Reading antibody variants against a cupin

Target, a cupin from Actinomycetes: MDANSLTTLARTLLEQAHEVSSGRAAHNLHGGRGRRLQQTVIALVRGEKLKEHENPGEATLQVIEGRVELAAGEDFVTLSAGEHAVIPQQRHSLHAQEDSVVLLSLVNNH

Starting antibody Fv: VH: QVQLVQSGAEVKKPGASVKVSCKAFGYTFTHYFIHWVRQAPGQGLEWVGWIYFRNGYTNYAQKFQGRVTMTRDTSISTAYMELSRLRSDDTAVYYCARALLTEDYLDIWGQGTMVTVSS VL: DIQMTQSPSSVSASVGDRVTIACRASESIDDDVNWYQQRPGKAPQLLIYAASSLYSGVPSRFSGSGSGTDFTLTINSLQPEDFATYYCQQDDTKNPTFGGGTKLEIK

Backbone model:
């Protein structure tokens, strides 16, 4: 049974995100081939966005560090570290209000 | 009908400042970005920066850092771009354009504001 | 910043022709490319977003393709109103950048 420090991972991913022009870095925390639960930690440099054009199915967002706005259509919510939201089953985007790290969890339909 | 309407043409001397306005009609939401894009005569499009209308957060192209200031007034749905220490190569049409928070593309453009910088 | 290189810089064509315009990104940007049309004296107008998605109200003779670094805009059966300048633009990062433009002229 292996444990992961989300705090240490967040710091590392933000450093990596600052080193690339996209301003994003991600780490697959859990998932892959043959697994239903998929969990990805994503770092976003202040001002960067992560957009999804499709319905993610059943998914949640947790903020590990920073502050983000999650939007779908005209609905939005601002989330800070320690906060969680269910991602709407529709097209959505995430905008980093400061350097941020989030945990995205979703269920693969296999 | 969503529209962006910009202020009128400006003629300035080198060293002066100019402030261009961009008023949004037909949209009362504040969750959008206003980008400023300029085009010198006979030239292509050059991105200047954006302002997030809801909270006033800005991001400028490095070329303009220190000379450009973007602001907004949510009570009148208006964004502003001020460019200081003008030079002759700042002569251009300045456009404002909108991107919704959920989209990155620029779907609505203002008509443009000609700024002429000459001695 | 990500550089967007457009080619050709200009093209002459006739009504009814098929024209293809290319855009190359200096880094992989997935499908984060938009295409704009600018008629003389007018503001740009969005044609294509996400490399291949047709914006609302844009005629179906316009199409886009590509992913990664190489993208194209295709105009099938040119109409008189299509003689304009076309720009690609990446929106993968918070610092979007435009290609240099392609002027489409009547032959």
């Amino acid at each position: 049974m292996d444990a992961n420090s989300l705090t240490t991972l967040a710091r590392t991913l933000l450093e990596q995100a600052h080193e690339v022009s996209s301003g994003r870095a991600a780490h697959n925390l859990h998932g892959g081939r043959g697994r239903r639960l998929q969990q990805t930690v994503i770092a976003l440099v202040r001002g960067e966005k992560l957009k999804e054009h499709e319905n993610p199915g059943e998914a949640t967002l947790q903020v590990i560090e920073g502050r983000v706005e999650l939007a779908a259509g005209e609905d939005f919510v601002t989330l800070s570290a320690g906060e969680h939201a269910v991602i709407p089953q529709q097209r959505h985007s995430l905008h980093a209000q400061e350097d941020s790290v989030v945990l995205l969890s979703l269920v693969n339909n296999h | 009908q969503v529209q962006l309407v910009q202020s009128g043409a400006e003629v300035k001397k080198p060293g002066a400042s100019v402030k261009v306005s961009c008023k949004a009609f037909g949209y009362t939401f504040t969750h959008y970005f206003i980008h400023w894009v300029r085009q010198a005569p006979g030239q292509g499009l050059e991105w200047v920066g954006w302002i997030y209308f809801r909270n006033g957060y800005t991001n400028y192209a490095q070329k303009f850092q220190g000379r450009v200031t973007m602001t907004r007034d949510t009570s009148i749905s208006t964004a502003y771009m001020e460019l200081s220490r003008l030079r002759s190569d700042d002569t251009a049409v300045y456009y404002c354009a909108r991107a919704l928070l959920t989209e990155d593309y620029l779907d609505i453009w203002g008509q443009g504001t000609m700024v002429t910088v000459s001695s | 910043d990500i550089q967007m290189t457009q080619s050709p810089s200009s093209v002459s064509a006739s009504v009814g022709d098929r024209v293809t315009i290319a855009c190359r990104a200096s880094e992989s940007i997935d499908d984060d490319v938009n295409w704009y049309q600018q008629r003389p004296g007018k503001a740009p107008q969005l044609l294509i977003y996400a490399a291949s998605s047709l914006y609302s109200g844009v005629p179906s003779r316009f199409s886009g393709s590509g992913s990664g670094t190489d993208f194209t805009l295709t105009i099938n059966s040119l109409q008189p109103e299509d003689f304009a300048t076309y720009y690609c633009q990446q929106d993968d990062t918070k610092n979007p950048t435009f290609g240099g433009g392609t002027k489409l002229e009547i032959k």

The site spans strands and loops of the cupin, mixing basic residues (R24, R46, K49, K51, R91) with acidic ones (E48, E52, E69) and a less polar patch at A71, F76 and H95. Antibody residues are marked HC (heavy chain) or LC (light chain), and unmarked residues belong to the target. Numbering is sequential along each chain. Every structure and binding outcome here is computed, and none is measured.

Each mutant is built on the running best and compared with it, beginning with the starting Fv.

HC W50 rests against G47, while LC K94 lies along G47 and E48 and hydrogen-bonds to the R46 backbone. Evaluate HC W50→H with LC K94→N: better binder, worse binder, or equivalent?

Prediction: Worse binder. The histidine makes no lasting contact, and the asparagine bonds to the backbone of G47 instead of R46. The shorter reach of either side chain could be responsible.

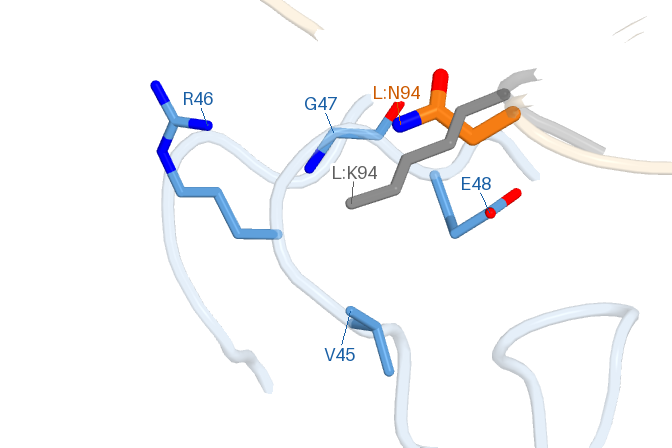
LC K94→N beside V45, R46, G47 and E48, with the old side chain gray, the new one orange and target residues blue. In every panel, a dashed line is a polar contact in that particular model; some don't hold up in repeat predictions, and the text doesn't count them.

HC Y52 hydrogen-bonds to E69, and HC D104 forms salt bridges with K49 and K51. Could HC Y52→G with HC D104→E weaken the interaction?

Prediction: Yes, it likely weakens it greatly. The antibody can no longer be placed reliably. Glycine removes the ring and may loosen its loop, while glutamate pushes a charge outward, but their effects cannot be separated.

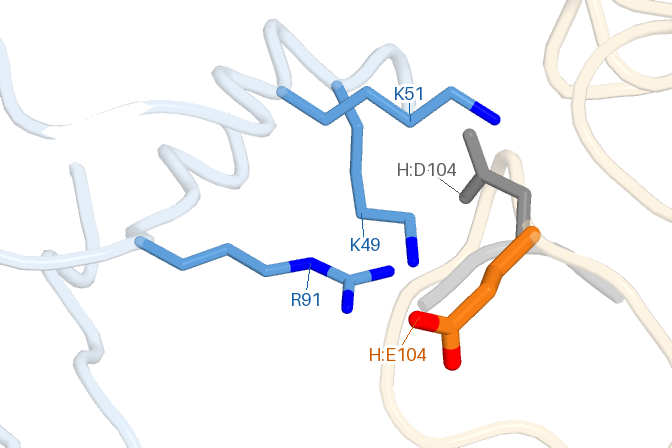
HC D104→E, overlaid on the running best's pose, near K49, K51 and R91.

HC F29, in CDR-H1, leans on E74. Answer with up, down, or flat: how does HC F29→W affect binding?

Prediction: Flat. Tryptophan leans on E74 too, so the larger ring seems to add little. Elsewhere, LC D91 gains a backbone hydrogen bond to K51, and LC T93 leaves S22.

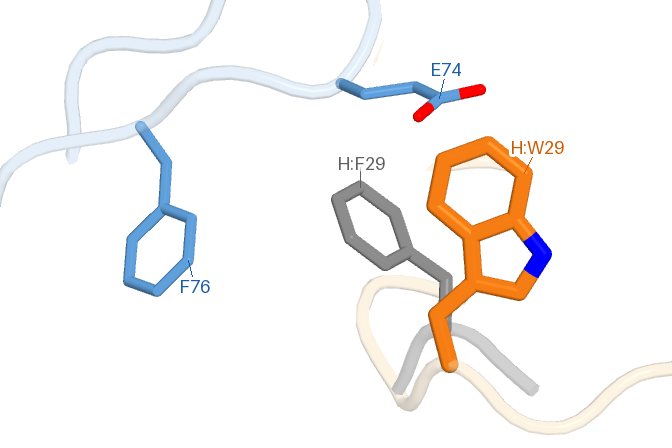
HC F29→W with E74 and F76.

LC T93, in CDR-L3, sits against S22. How would LC T93→K change the interaction with the target?

Prediction: It would weaken it sharply. No dependable bound arrangement emerges. The previous mutant sheds the S22 contact without apparent cost, so lysine's length or positive charge is the likelier problem.

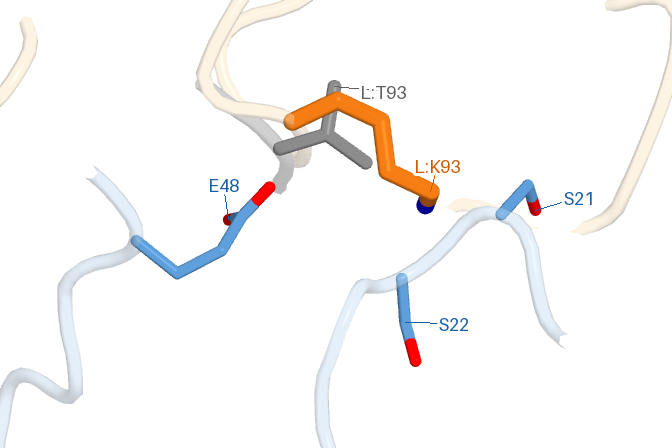
LC T93→K near S21, S22 and E48.

HC W50 contacts G47, and the framework residue LC Y49 only grazes R91. True or false: compared with the running best, HC W50→T with LC Y49→E changes binding very little.

Prediction: False; binding deteriorates severely. The pose is too uncertain to read contacts from. Two aromatic rings disappear and a charge arrives, possibly disturbing the support for the binding loops.

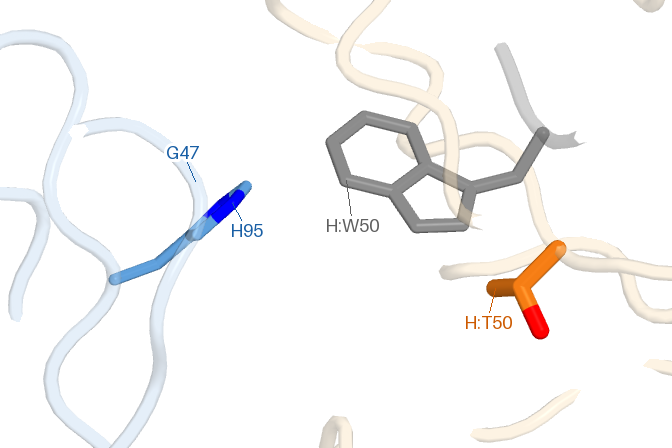
HC W50→T with G47 and H95.

HC W50→N, on its own, replaces the CDR-H2 ring that covers G47. Does it weaken the interaction?

Prediction: No, the interaction is essentially unaffected. Asparagine makes no persistent contact, so this packing looks dispensable. That casts suspicion on the earlier partner swaps, LC K94→N and LC Y49→E, although histidine and threonine need not behave like asparagine.

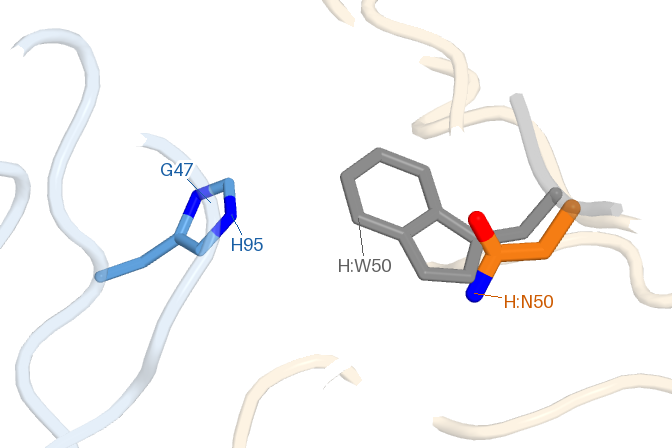
HC W50→N with G47 and H95.

LC E27, in CDR-L1, hydrogen-bonds to S21. Evaluate LC E27→A: better binder, worse binder, or equivalent?

Prediction: Worse binder. Alanine merely brushes S21. Its methyl group cannot accept a hydrogen bond as the carboxylate does, which probably explains the loss.

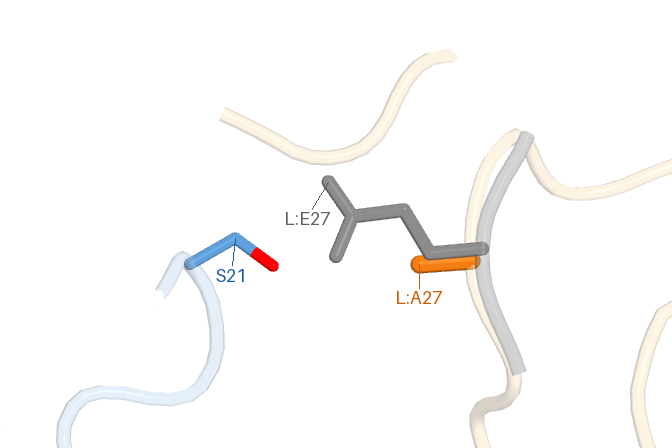
LC E27→A beside S21.

LC Y49 lies just within reach of R91. Could LC Y49→F weaken the interaction?

Prediction: Unlikely; it should stay similar. Phenylalanine keeps the ring but has no stable contact with the target, suggesting that the hydroxyl and its faint touch on R91 matter little.

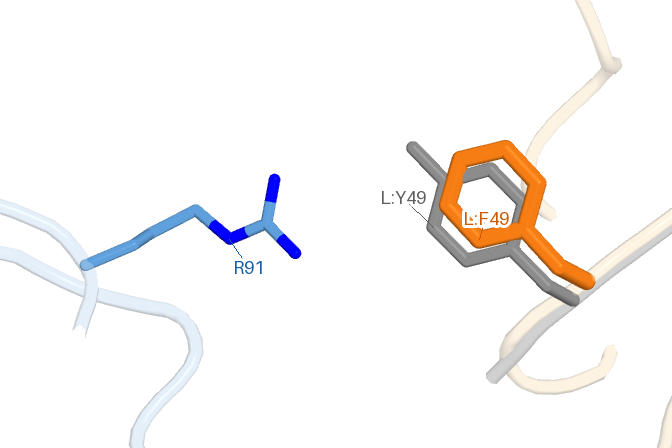
LC Y49→F beside R91.

HC Y105, in CDR-H3, has no regular partner on the target, while LC T93 meets S22. Up, down, or flat: how does HC Y105→D with LC T93→G affect binding?

Prediction: Down, by a lot. The complex has no trustworthy pose. The tyrosine may brace the antibody internally, and glycine may make CDR-L3 too flexible; either could contribute.

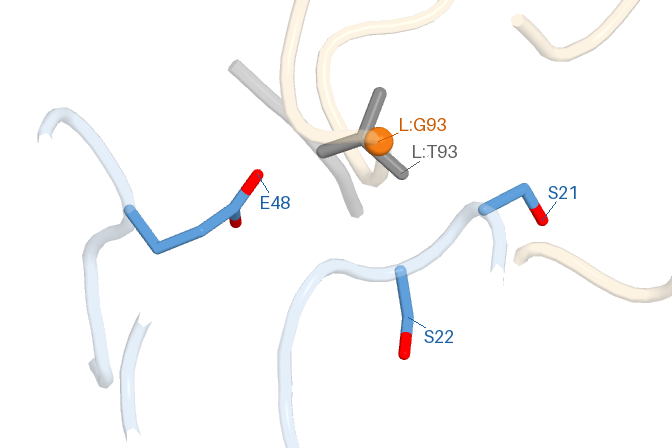
LC T93→G near S21, S22 and E48.

HC Y52, in CDR-H2, both presses against E69 and hydrogen-bonds to it. How would HC Y52→K change the interaction?

Prediction: It likely wouldn't change it. Lysine forms a salt bridge with E69 and a hydrogen bond with H95, and HC R54 reaches F76. However, HC L101 leaves H95 and HC E103 loses its backbone bond to K49, so gains and losses may cancel.

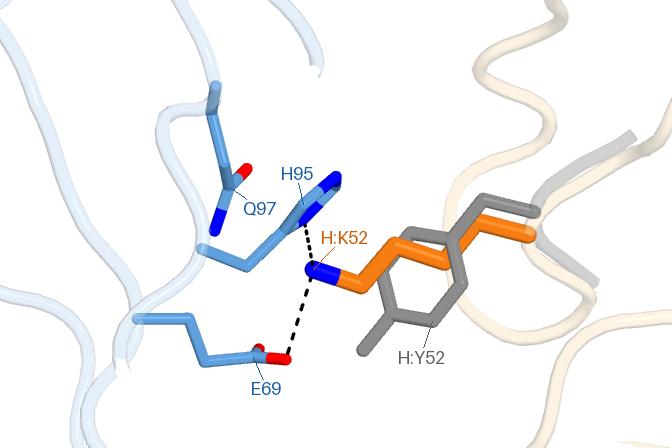
HC Y52→K among E69, H95 and Q97.

HC D104, in CDR-H3, pairs its charge with K49 and K51. True or false: compared with the running best, HC D104→S changes binding very little.

Prediction: False; binding improves. Serine gives up the salt bridges and tucks against K49. Backbone hydrogen bonds to K49 shift from HC L101 and HC E103 to LC D91 and LC T93, and HC T102 reaches G73. A small neutral residue may let the loops settle with less crowding of negative charge. This mutant becomes the running best.

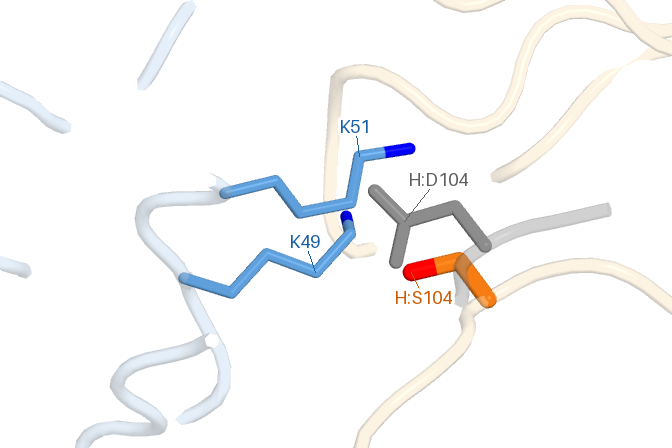
HC D104→S with K49 and K51.

HC Y52 now touches E69 and Q97, while HC Y57 rests on Q97 and hydrogen-bonds to R67. Does HC Y52→R with HC Y57→P weaken the interaction?

Prediction: Yes, it weakens it greatly. No convincing pose remains. Since lysine is tolerated at HC 52 in the starting Fv, proline's loss of the ring and constraint on the backbone are plausible causes, but arginine cannot be cleared.

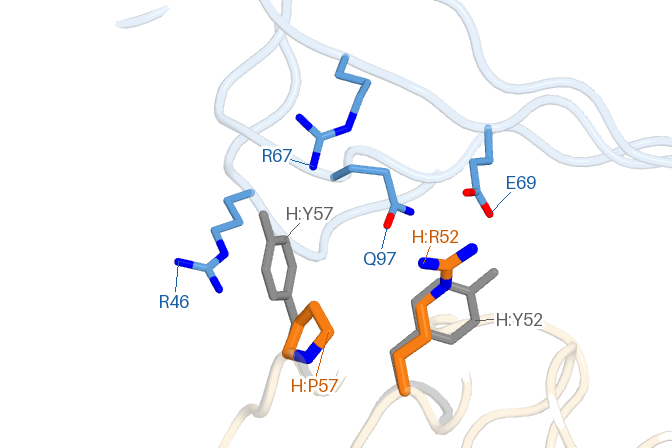
HC Y52→R and HC Y57→P, overlaid on the running best's pose, near R46, R67, E69 and Q97.

LC T93 now makes a backbone hydrogen bond to K49, and LC K94 holds the stretch from R46 to E48. Evaluate LC T93→K with LC K94→R: better binder, worse binder, or equivalent?

Prediction: A much worse binder. Its placement on the cupin is unresolved. LC T93→K alone does similar damage to the starting Fv and may suffice here, leaving the arginine's effect unknown.

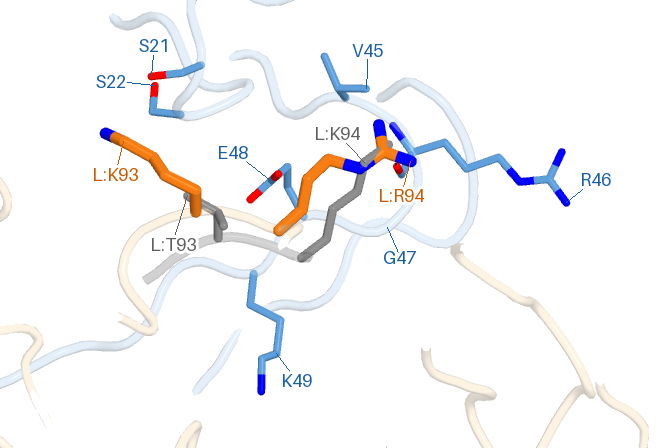
LC T93→K and LC K94→R with S21, S22 and V45 through K49.

LC D92, in CDR-L3, has a salt bridge with R24 and backbone hydrogen bonds to R24 and K49. Could LC D92→F weaken the interaction?

Prediction: Unlikely; it should strengthen it. Phenylalanine loses the salt bridge but keeps the backbone bond to R24 and lies against S22. Backbone bonds to K49 return from CDR-L3 to HC L101 and HC E103, HC F33 meets K49, and HC T102 leaves G73. Ring packing may be worth more here than a charge pair that competes with water. The swap joins HC D104→S in the running best.

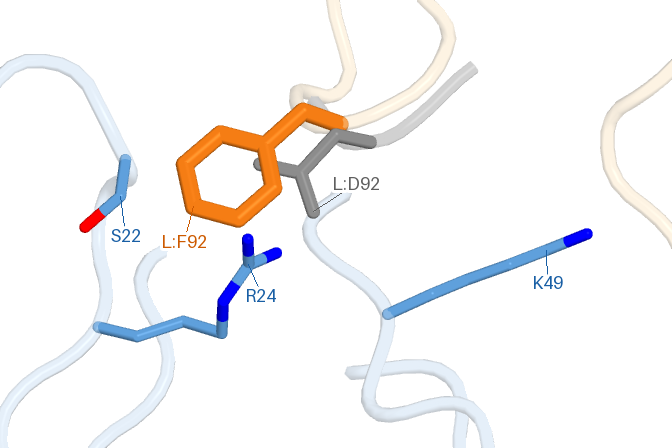
LC D92→F with S22, R24 and K49.

HC F29 still leans on E74, and HC A99, in CDR-H3, has no consistent target contact. Up, down, or flat: how does HC F29→S with HC A99→Q affect binding?

Prediction: Up. Serine only skims F76 and glutamine only skims H95, so the benefit is probably indirect. HC H31 gains a hydrogen bond to E69 and HC L101 nestles against E69 and F76, while HC R54 releases both and HC F33 leaves K49. Neither swap can be credited alone, and both are carried forward.

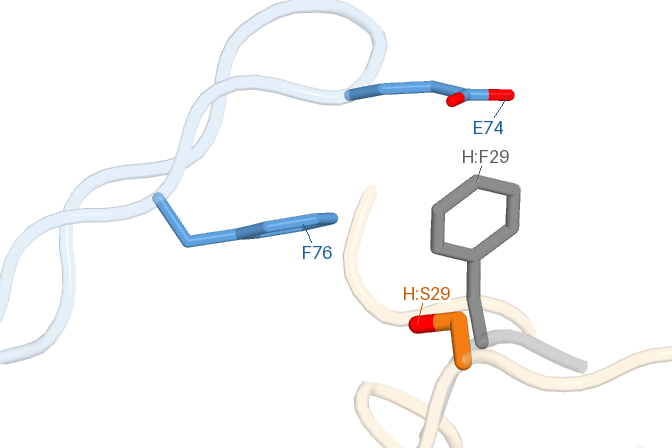
HC F29→S with E74 and F76.

The overall best combines HC F29→S, HC A99→Q, HC D104→S and LC D92→F. It has a confidently modelled interface and is predicted to bind far better than the start.

Final Fv: VH: QVQLVQSGAEVKKPGASVKVSCKAFGYTSTHYFIHWVRQAPGQGLEWVGWIYFRNGYTNYAQKFQGRVTMTRDTSISTAYMELSRLRSDDTAVYYCARQLLTESYLDIWGQGTMVTVSS VL: DIQMTQSPSSVSASVGDRVTIACRASESIDDDVNWYQQRPGKAPQLLIYAASSLYSGVPSRFSGSGSGTDFTLTINSLQPEDFATYYCQQDFTKNPTFGGGTKLEIK

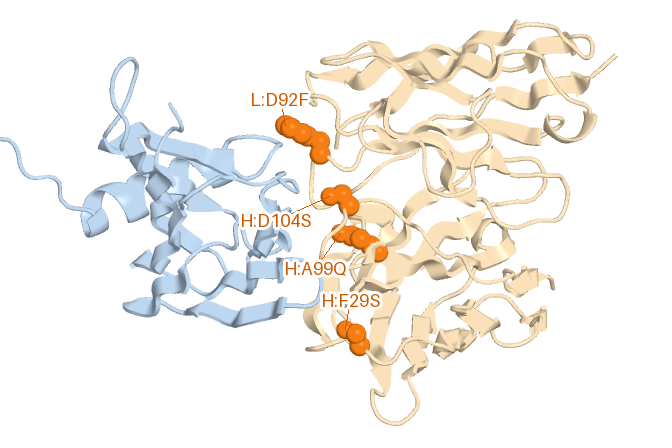
The whole final complex, with the target pale blue, the binder pale orange and side chains that differ from the start as orange spheres.

What does this cupin want from a binder? The predictions favor a design with hydrophobic HC L101 against E69, A71, F76 and H95, and with acidic HC E103 facing R91 and LC D32 and LC D91 facing K51, though none of these positions is varied. Hydrogen-bond donors at HC 31 and HC 52 serve E69, HC Y57 lies on R46, and the long LC K94 follows R46 to E48.

The single swaps favor a hydrogen-bond acceptor at LC 27, an aromatic ring at LC 92 and a small polar residue at HC 104, where serine ends up bonding to E52. A salt bridge is therefore not always the best predicted choice, even opposite a basic residue. Serine at HC 29 and glutamine at HC 99 are favored as a pair. The predictions argue against lysine at LC 93 and alanine at LC 27 and, less certainly because these come only in double swaps, against putting glycine or proline at the contact positions tried.